# Binder variants against a DUF309 domain-containing protein

This site on a DUF309 domain-containing protein from Cyanophyceae posed a problem of mixed chemistry. Its helices presented aliphatic and aromatic side chains among histidines, carboxylates and arginines, so a binder had to cover greasy surface without leaving polar groups buried and unpaired. The starting design, an 88-residue minibinder, faced these helices with its β-strands.

Target sequence: MDTEIPEEFWQGIDQFNQSDFYACHDTLEAIWIEAPVLDKNFYQGILQIAVGLYHLGNHNWRGAVILMGEGLNRLSNYQPDYHGIDVEQLIDETSEFLGQVQQIGTDRVSQIVLIPTSSEGQIFLRPPIIQKVQSSA

Starting binder sequence: RNYYIELQDDKAVLFYMYFGGEEYQVLLIPFPKDNVEVFVKNQNTGESLSLTFPAEDLIEDLEEEYEDTLDDEFFDAAEDSIDYLMSQ

All structures and binding outcomes described here were computed, not measured. Each variant was made from, and compared with, the best design up to that point, called the working design.

## Strand 5 and the central strands

According to the prediction, the S50L variant bound the target better than the starting design. On strand 5, binder Ser50 had hydrogen-bonded to target Gln48 and rested against it. Leucine gave up that bond but kept the packing and a backbone hydrogen bond to target Gln44, and it also reached target Val51 and Leu67. Covering these nonpolar side chains probably outweighed the loss of the hydroxyl. Elsewhere, target Arg62 gained a salt bridge with binder Glu6 and contact with binder Leu14. S50L was carried forward.

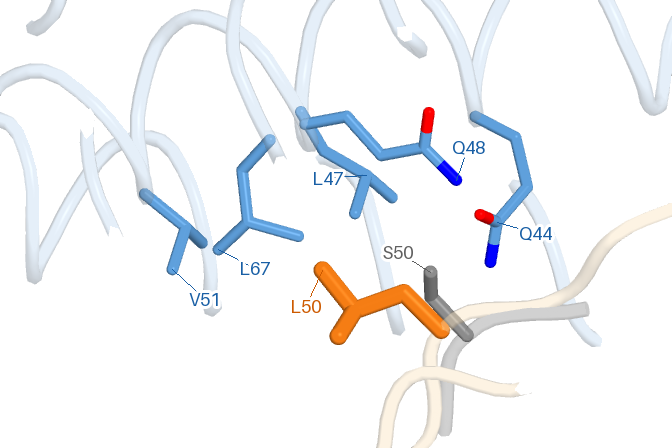
S50L beside target Gln44, Gln48, Val51 and Leu67, with the old side chain in gray, the new one in orange and target residues in blue. These views use one predicted model apiece and draw its polar contacts as dashes; the discussion ignores those that don't recur across predictions.

The combination of L27G, F31L and L50V was predicted to fall far short of the working design. Binder Leu27 had covered target Ile66, while binder Phe31 had sat among the rings of target Tyr22, His25, Tyr54 and His55. The variant could not be placed reliably on the target, so its contacts were unknown. All three edits shrank hydrophobic interface residues, which suggested a loss of packing, although none could be blamed alone.

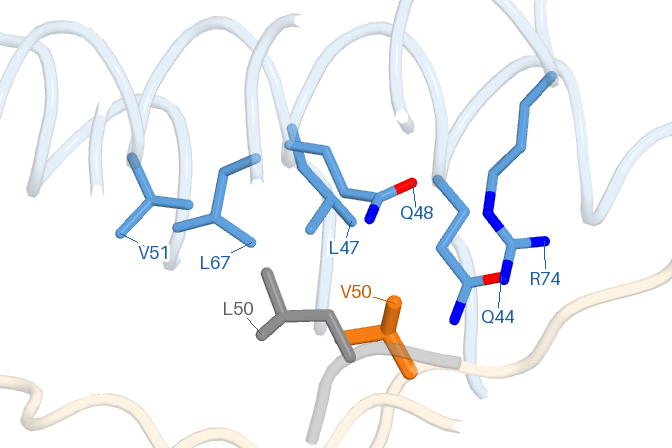
L50V with target Gln44, Gln48, Val51 and Leu67.

I29G with F39L rendered the binder far less potent in the prediction. On strands 3 and 4, binder Ile29 had touched target His55, and binder Phe39 had spanned target Ile66, Leu67 and Glu70. Again no dependable pose emerged. Glycine offers no side chain and tends to destabilize strands, and leucine covers less than phenylalanine, so both sheet and interface may have suffered.

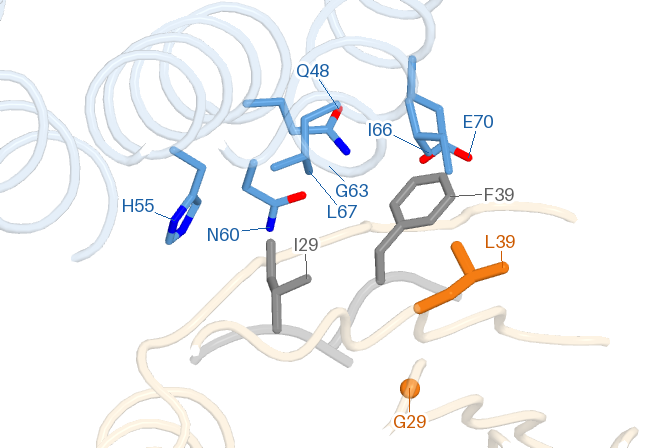
I29G and F39L with target His55, Ile66, Leu67 and Glu70.

With F39S and L50P, the binder was expected to grip the target worse than the working design. Its position on the target was uncertain, but the edits removed two side chains that had both touched target Leu67. Serine is too small and polar to stand in for a phenyl ring, and proline might have distorted strand 5 where its backbone had bonded to target Gln44.

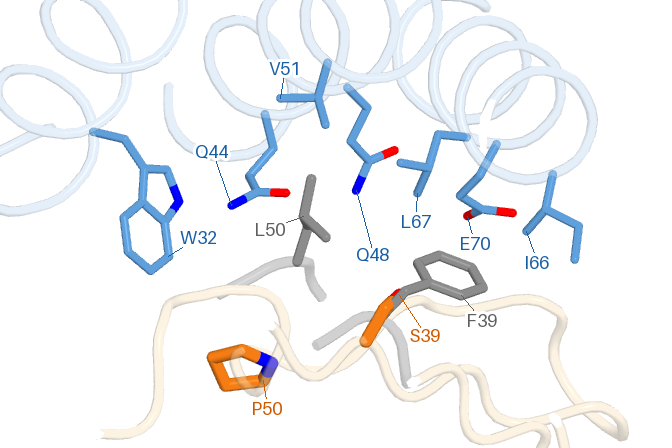
F39S and L50P, laid onto the earlier design's pose, with target Gln44, Ile66, Leu67 and Glu70.

With L49V and L50I installed, the model indicated a roughly equivalent binder. Binder Val49 still leaned on target Trp32, and binder Ile50 kept its contacts with target Gln44, Gln48 and Leu67 but no longer reached Val51. Binder Tyr84 picked up target Trp32, while binder Phe31 lost target His55. Strand 5 apparently tolerated this conservative pair of edits, but they were not kept.

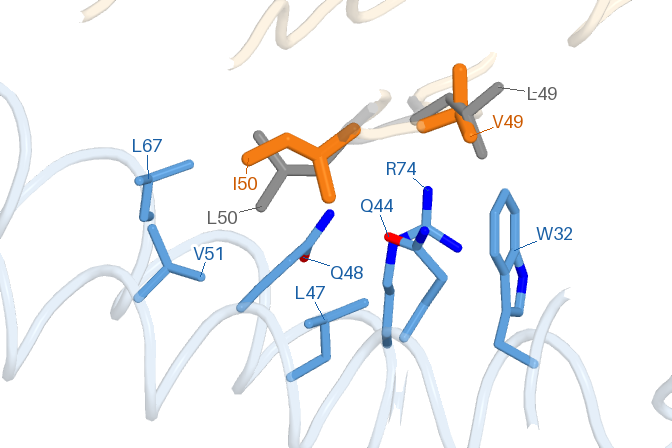
L49V and L50I with target Trp32, Gln44, Gln48, Val51 and Leu67.

## Strand 3 and the periphery

The variant carrying Q8I and I29M was predicted to bind far better than the working design. Binder position 8 had no stable target contact before or after. At position 29, methionine retained isoleucine's contact with target His55 and extended to target Leu67. Its longer, flexible chain plausibly fitted that space better than a β-branched one, though an indirect contribution from Q8I could not be excluded. Both edits entered the working design.

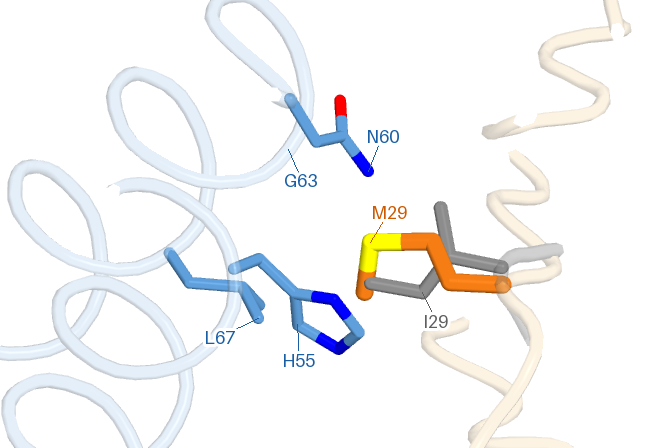
I29M with target His55, Asn60, Gly63 and Leu67.

The single edit F53R underperformed the working design in the prediction. Neither side chain engaged the target consistently from this strand 5 position. The differences lay elsewhere: binder Leu7 and Leu14 left target Arg62 as binder Ile8 met it, and binder Lys11 lost its backbone hydrogen bond to target Asn60. The sheet may have shifted, but no local contact explained the result.

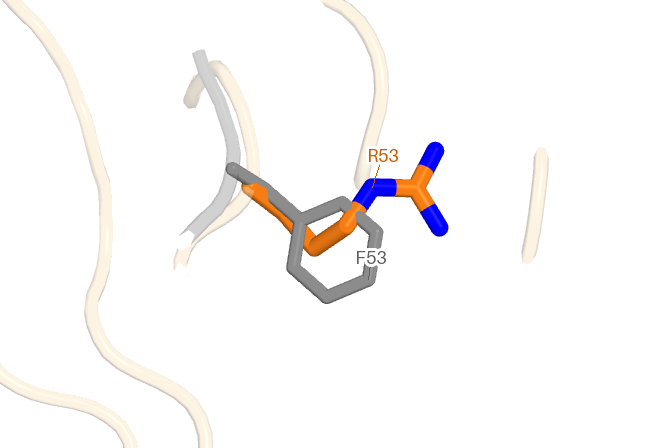
F53R, with no target residue close enough to be drawn.

F31Q and Y84M together made the computed binding far weaker. Binder Phe31 had nestled against target Tyr22, His25 and Tyr54, whereas glutamine retained only Tyr22. On binder helix 2, Met84 failed to maintain the tyrosine's contact with target Trp32. Binder Glu37 and Leu50 gained packing against target His25 and Leu47, respectively, but Glu37 also came close to the like charge of target Glu29. A polar amide was probably a poor substitute for a ring in this aromatic cluster.

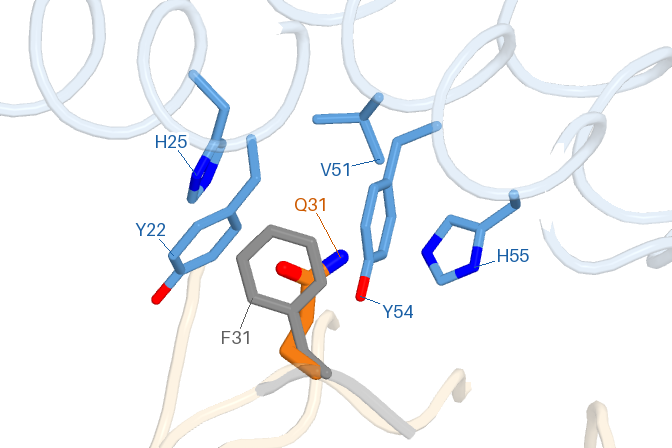
F31Q with target Tyr22, His25, Tyr54 and His55.

With Y84T, the modelled grip on the target stayed about the same. Threonine only grazed target Trp32, which the tyrosine had lain against. Other contacts rearranged: binder Phe31 reached target Val51, binder Thr52 made a backbone hydrogen bond to target Glu29, and a backbone bond to target Arg74 passed from binder Ser48 to Gly46. The tyrosine thus seemed dispensable, making F31Q the likelier cause of the preceding loss. Y84T was not retained.

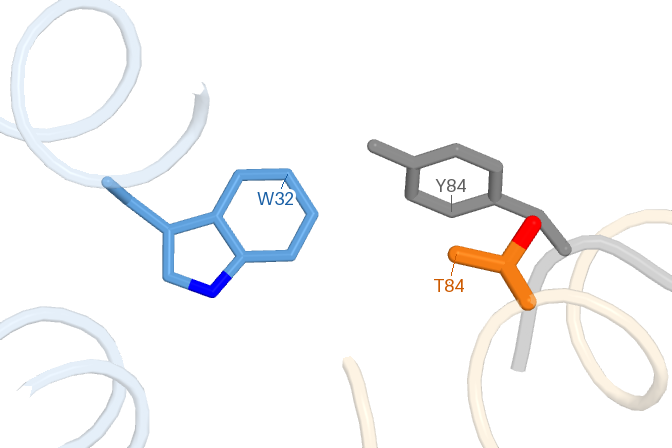
Y84T beside target Trp32.

## The loop contact and strand 4

With K11N, E37Y and L49V installed, the prediction was for a far inferior binder. In a binder loop, Asn11 held on to target Asn60 but lost lysine's contacts with target Asn58 and His59. Binder Tyr37 replaced glutamate's hydrogen bond to target His25 with packing and reached target Leu67, which binder Leu50 no longer touched. Binder Val49 lost target Trp32 and Gln44. The bulky tyrosine may have crowded strand 5, but its effect was not isolated.

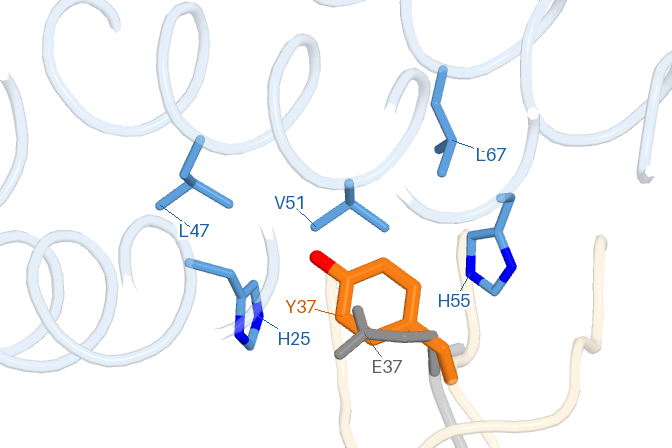
E37Y with target His25, Val51, His55 and Leu67.

According to the model, the A12T, M29L and F39L variant bound far worse than the working design. Binder Thr12 gained a hydrogen bond to target Asn60, and binder Leu29 added target Gly63 to methionine's contacts. However, binder Leu39 fell short of target Ile66, and target Arg62 lost its contacts with binder Glu6, Leu7 and Leu14 while gaining one with Ile8. The new contacts apparently could not compensate for these losses.

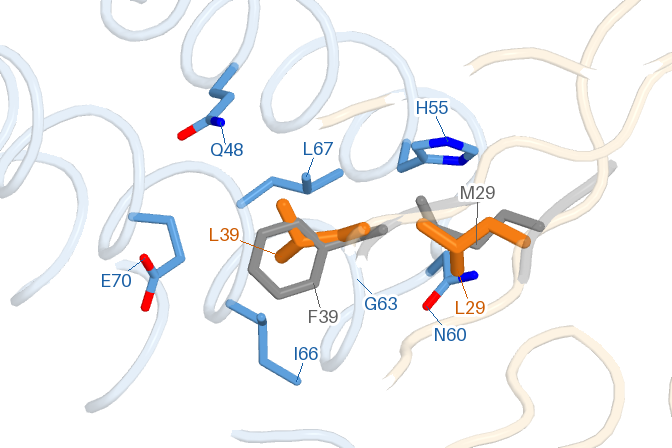
M29L and F39L with target His55, Gly63, Ile66, Leu67 and Glu70.

The set Q25M, K33D and F39L trailed the working design by a wide margin in predicted binding. Binder Met25 settled on target Ile66, which glutamine had only brushed, and binder position 33 stayed at the fringe of target Tyr22. Binder Leu39 made only glancing contact with target Gln48, Ile66, Leu67 and Glu70. Every variant lacking Phe39 had fared poorly, suggesting that the broad ring mattered, although it was never edited alone.

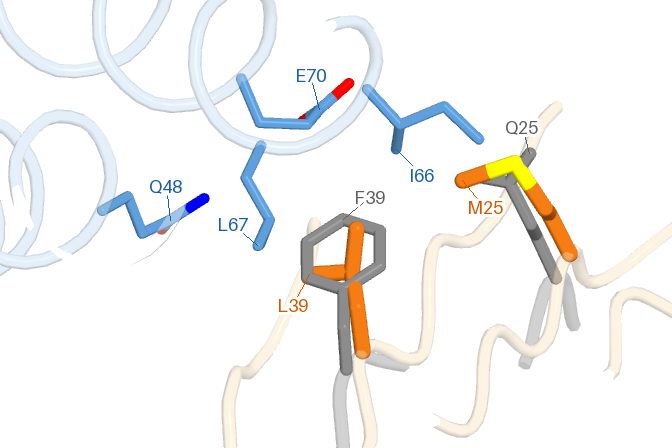
F39L and Q25M with target Gln48, Ile66, Leu67 and Glu70.

K11L left the binder's predicted potency about unchanged. Leucine lost lysine's hydrogen bond to the backbone of target Asn58 and its packing against target His59, but preserved both the packing and the backbone hydrogen bond with target Asn60. The lysine's charge and reach therefore appeared unnecessary. The working design kept Lys11.

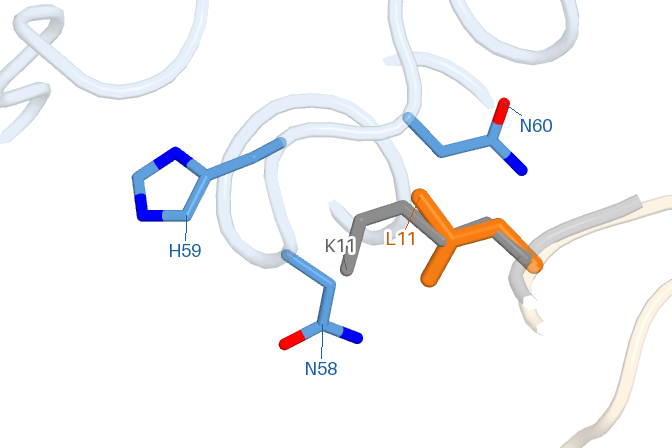
K11L with target Asn58, His59 and Asn60.

## The charged rim and its neighbours

With L7H, N35R and F53R, the binder was predicted to grip the target better. On strand 1, binder His7 lay against target Arg62 as leucine had, and added a hydrogen bond to it. On strand 4, where Asn35 had made no lasting contact, binder Arg35 formed a salt bridge with target Asp26 and a hydrogen bond to target Tyr22. Packing also shifted, with binder Gln25, Met29 and Thr52 gaining contacts and Glu37, Leu49 and Leu50 losing some. Binder Arg53 still had no steady partner, and since F53R alone had been unfavorable, the new polar contacts were the likelier source of the gain. All three edits were carried forward.

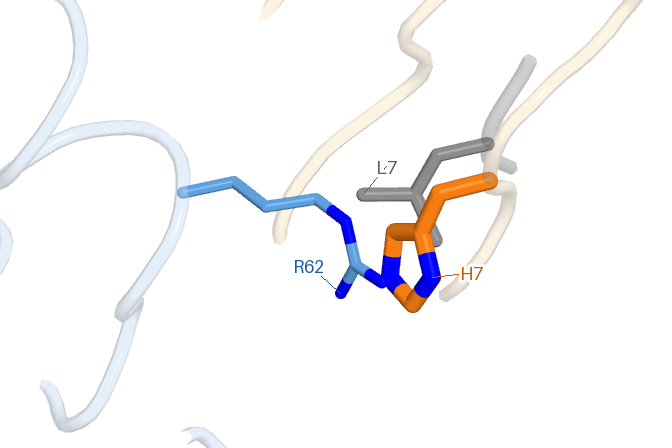
L7H beside target Arg62.

With A12M installed, the computed result was an inferior binder. On strand 2, alanine had scarcely reached target Asn60, whereas methionine pressed against target Arg62. Binder Met29 lost target Gly63, and binder Glu37 regained target Val51. The larger side chain may have disturbed the fit around an arginine that already had partners.

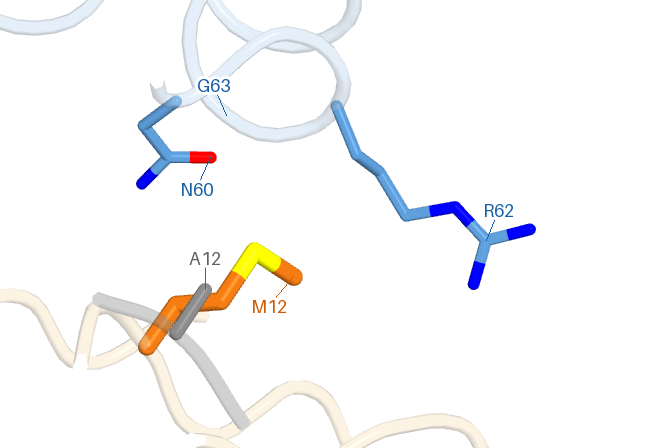
A12M with target Asn60, Arg62 and Gly63.

The E6R, R35M and K41E variant was predicted to bind far worse than the working design. Each edit removed a salt bridge. Binder Arg6 no longer engaged target Arg62, binder Met35 lost both target Asp26 and Tyr22, and binder Glu41 placed a negative charge beside target Glu70. Lost charge complementarity was the natural explanation, though the share of each pair remained unknown.

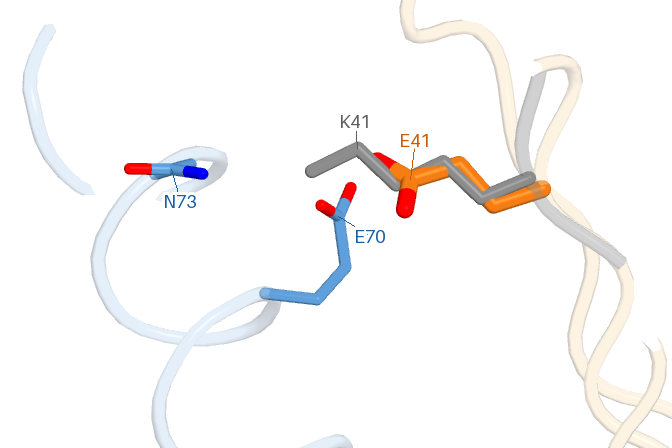
K41E with target Glu70 and Asn73.

The pair Q25K and L27F fell far below the working design in modelled binding. Both original strand 3 residues had rested on target Ile66. Binder Lys25 hardly touched it, while binder Phe27 spread across target Arg62, Gly63 and Ile66. Binder Glu6 lost its salt bridge to target Arg62, and binder Leu14 lost target Ile66. The ring may have displaced its neighbours, though the added positive charge could also have contributed.

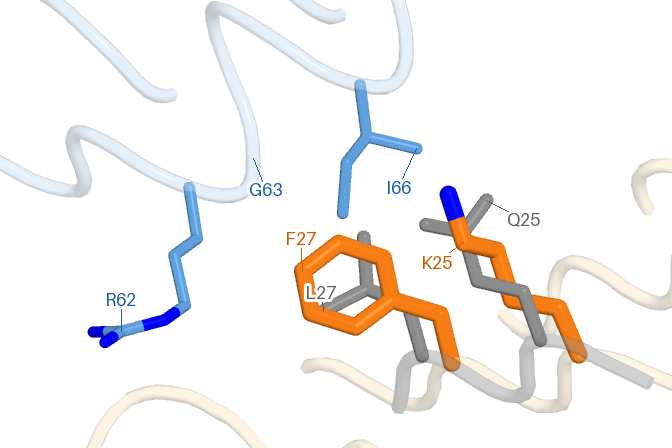
L27F and Q25K with target Arg62, Gly63 and Ile66.

## The whole interface

The best design overall carried L7H, Q8I, I29M, N35R, S50L and F53R, and was predicted to bind far better than the starting design.

Final binder sequence: RNYYIEHIDDKAVLFYMYFGGEEYQVLLMPFPKDRVEVFVKNQNTGESLLLTRPAEDLIEDLEEEYEDTLDDEFFDAAEDSIDYLMSQ

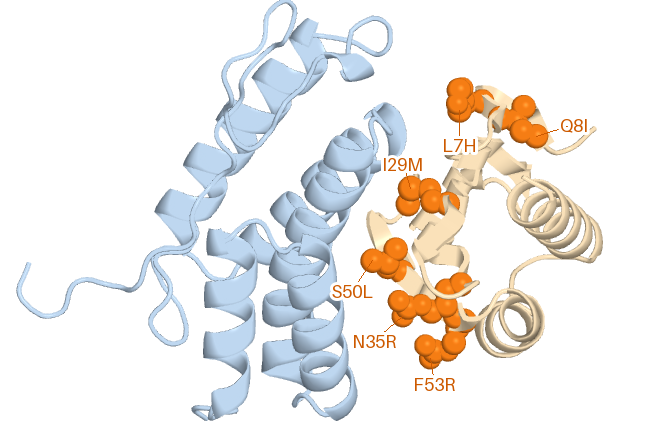
The final complex, with the target in pale blue, the binder in pale orange and side chains that differ from the start as orange spheres.

At the centre, the predictions favored hydrophobic side chains of the right shape: binder Phe31 among target Tyr22, His25, Tyr54 and His55, and binder Phe39 across target Ile66, Leu67 and Glu70. They also favored a flexible binder Met29 between target His55 and Leu67, binder Leu27 on target Ile66, and leucine over serine at binder position 50, beside target Gln48. Much of this evidence came from combined edits.

Around that centre, they favored complementary charges, with binder Glu6, Arg35 and Lys41 facing target Arg62, Asp26 and Glu70, respectively, and binder His7 adding a hydrogen bond to target Arg62. Binder positions 11 and 84 each tolerated a different side chain. The changes they suggested avoiding in the binder were shrinking the central aromatics, putting glycine or proline into the contacting strands, removing or reversing the paired charges, and adding bulk at positions 12, 27 or 37.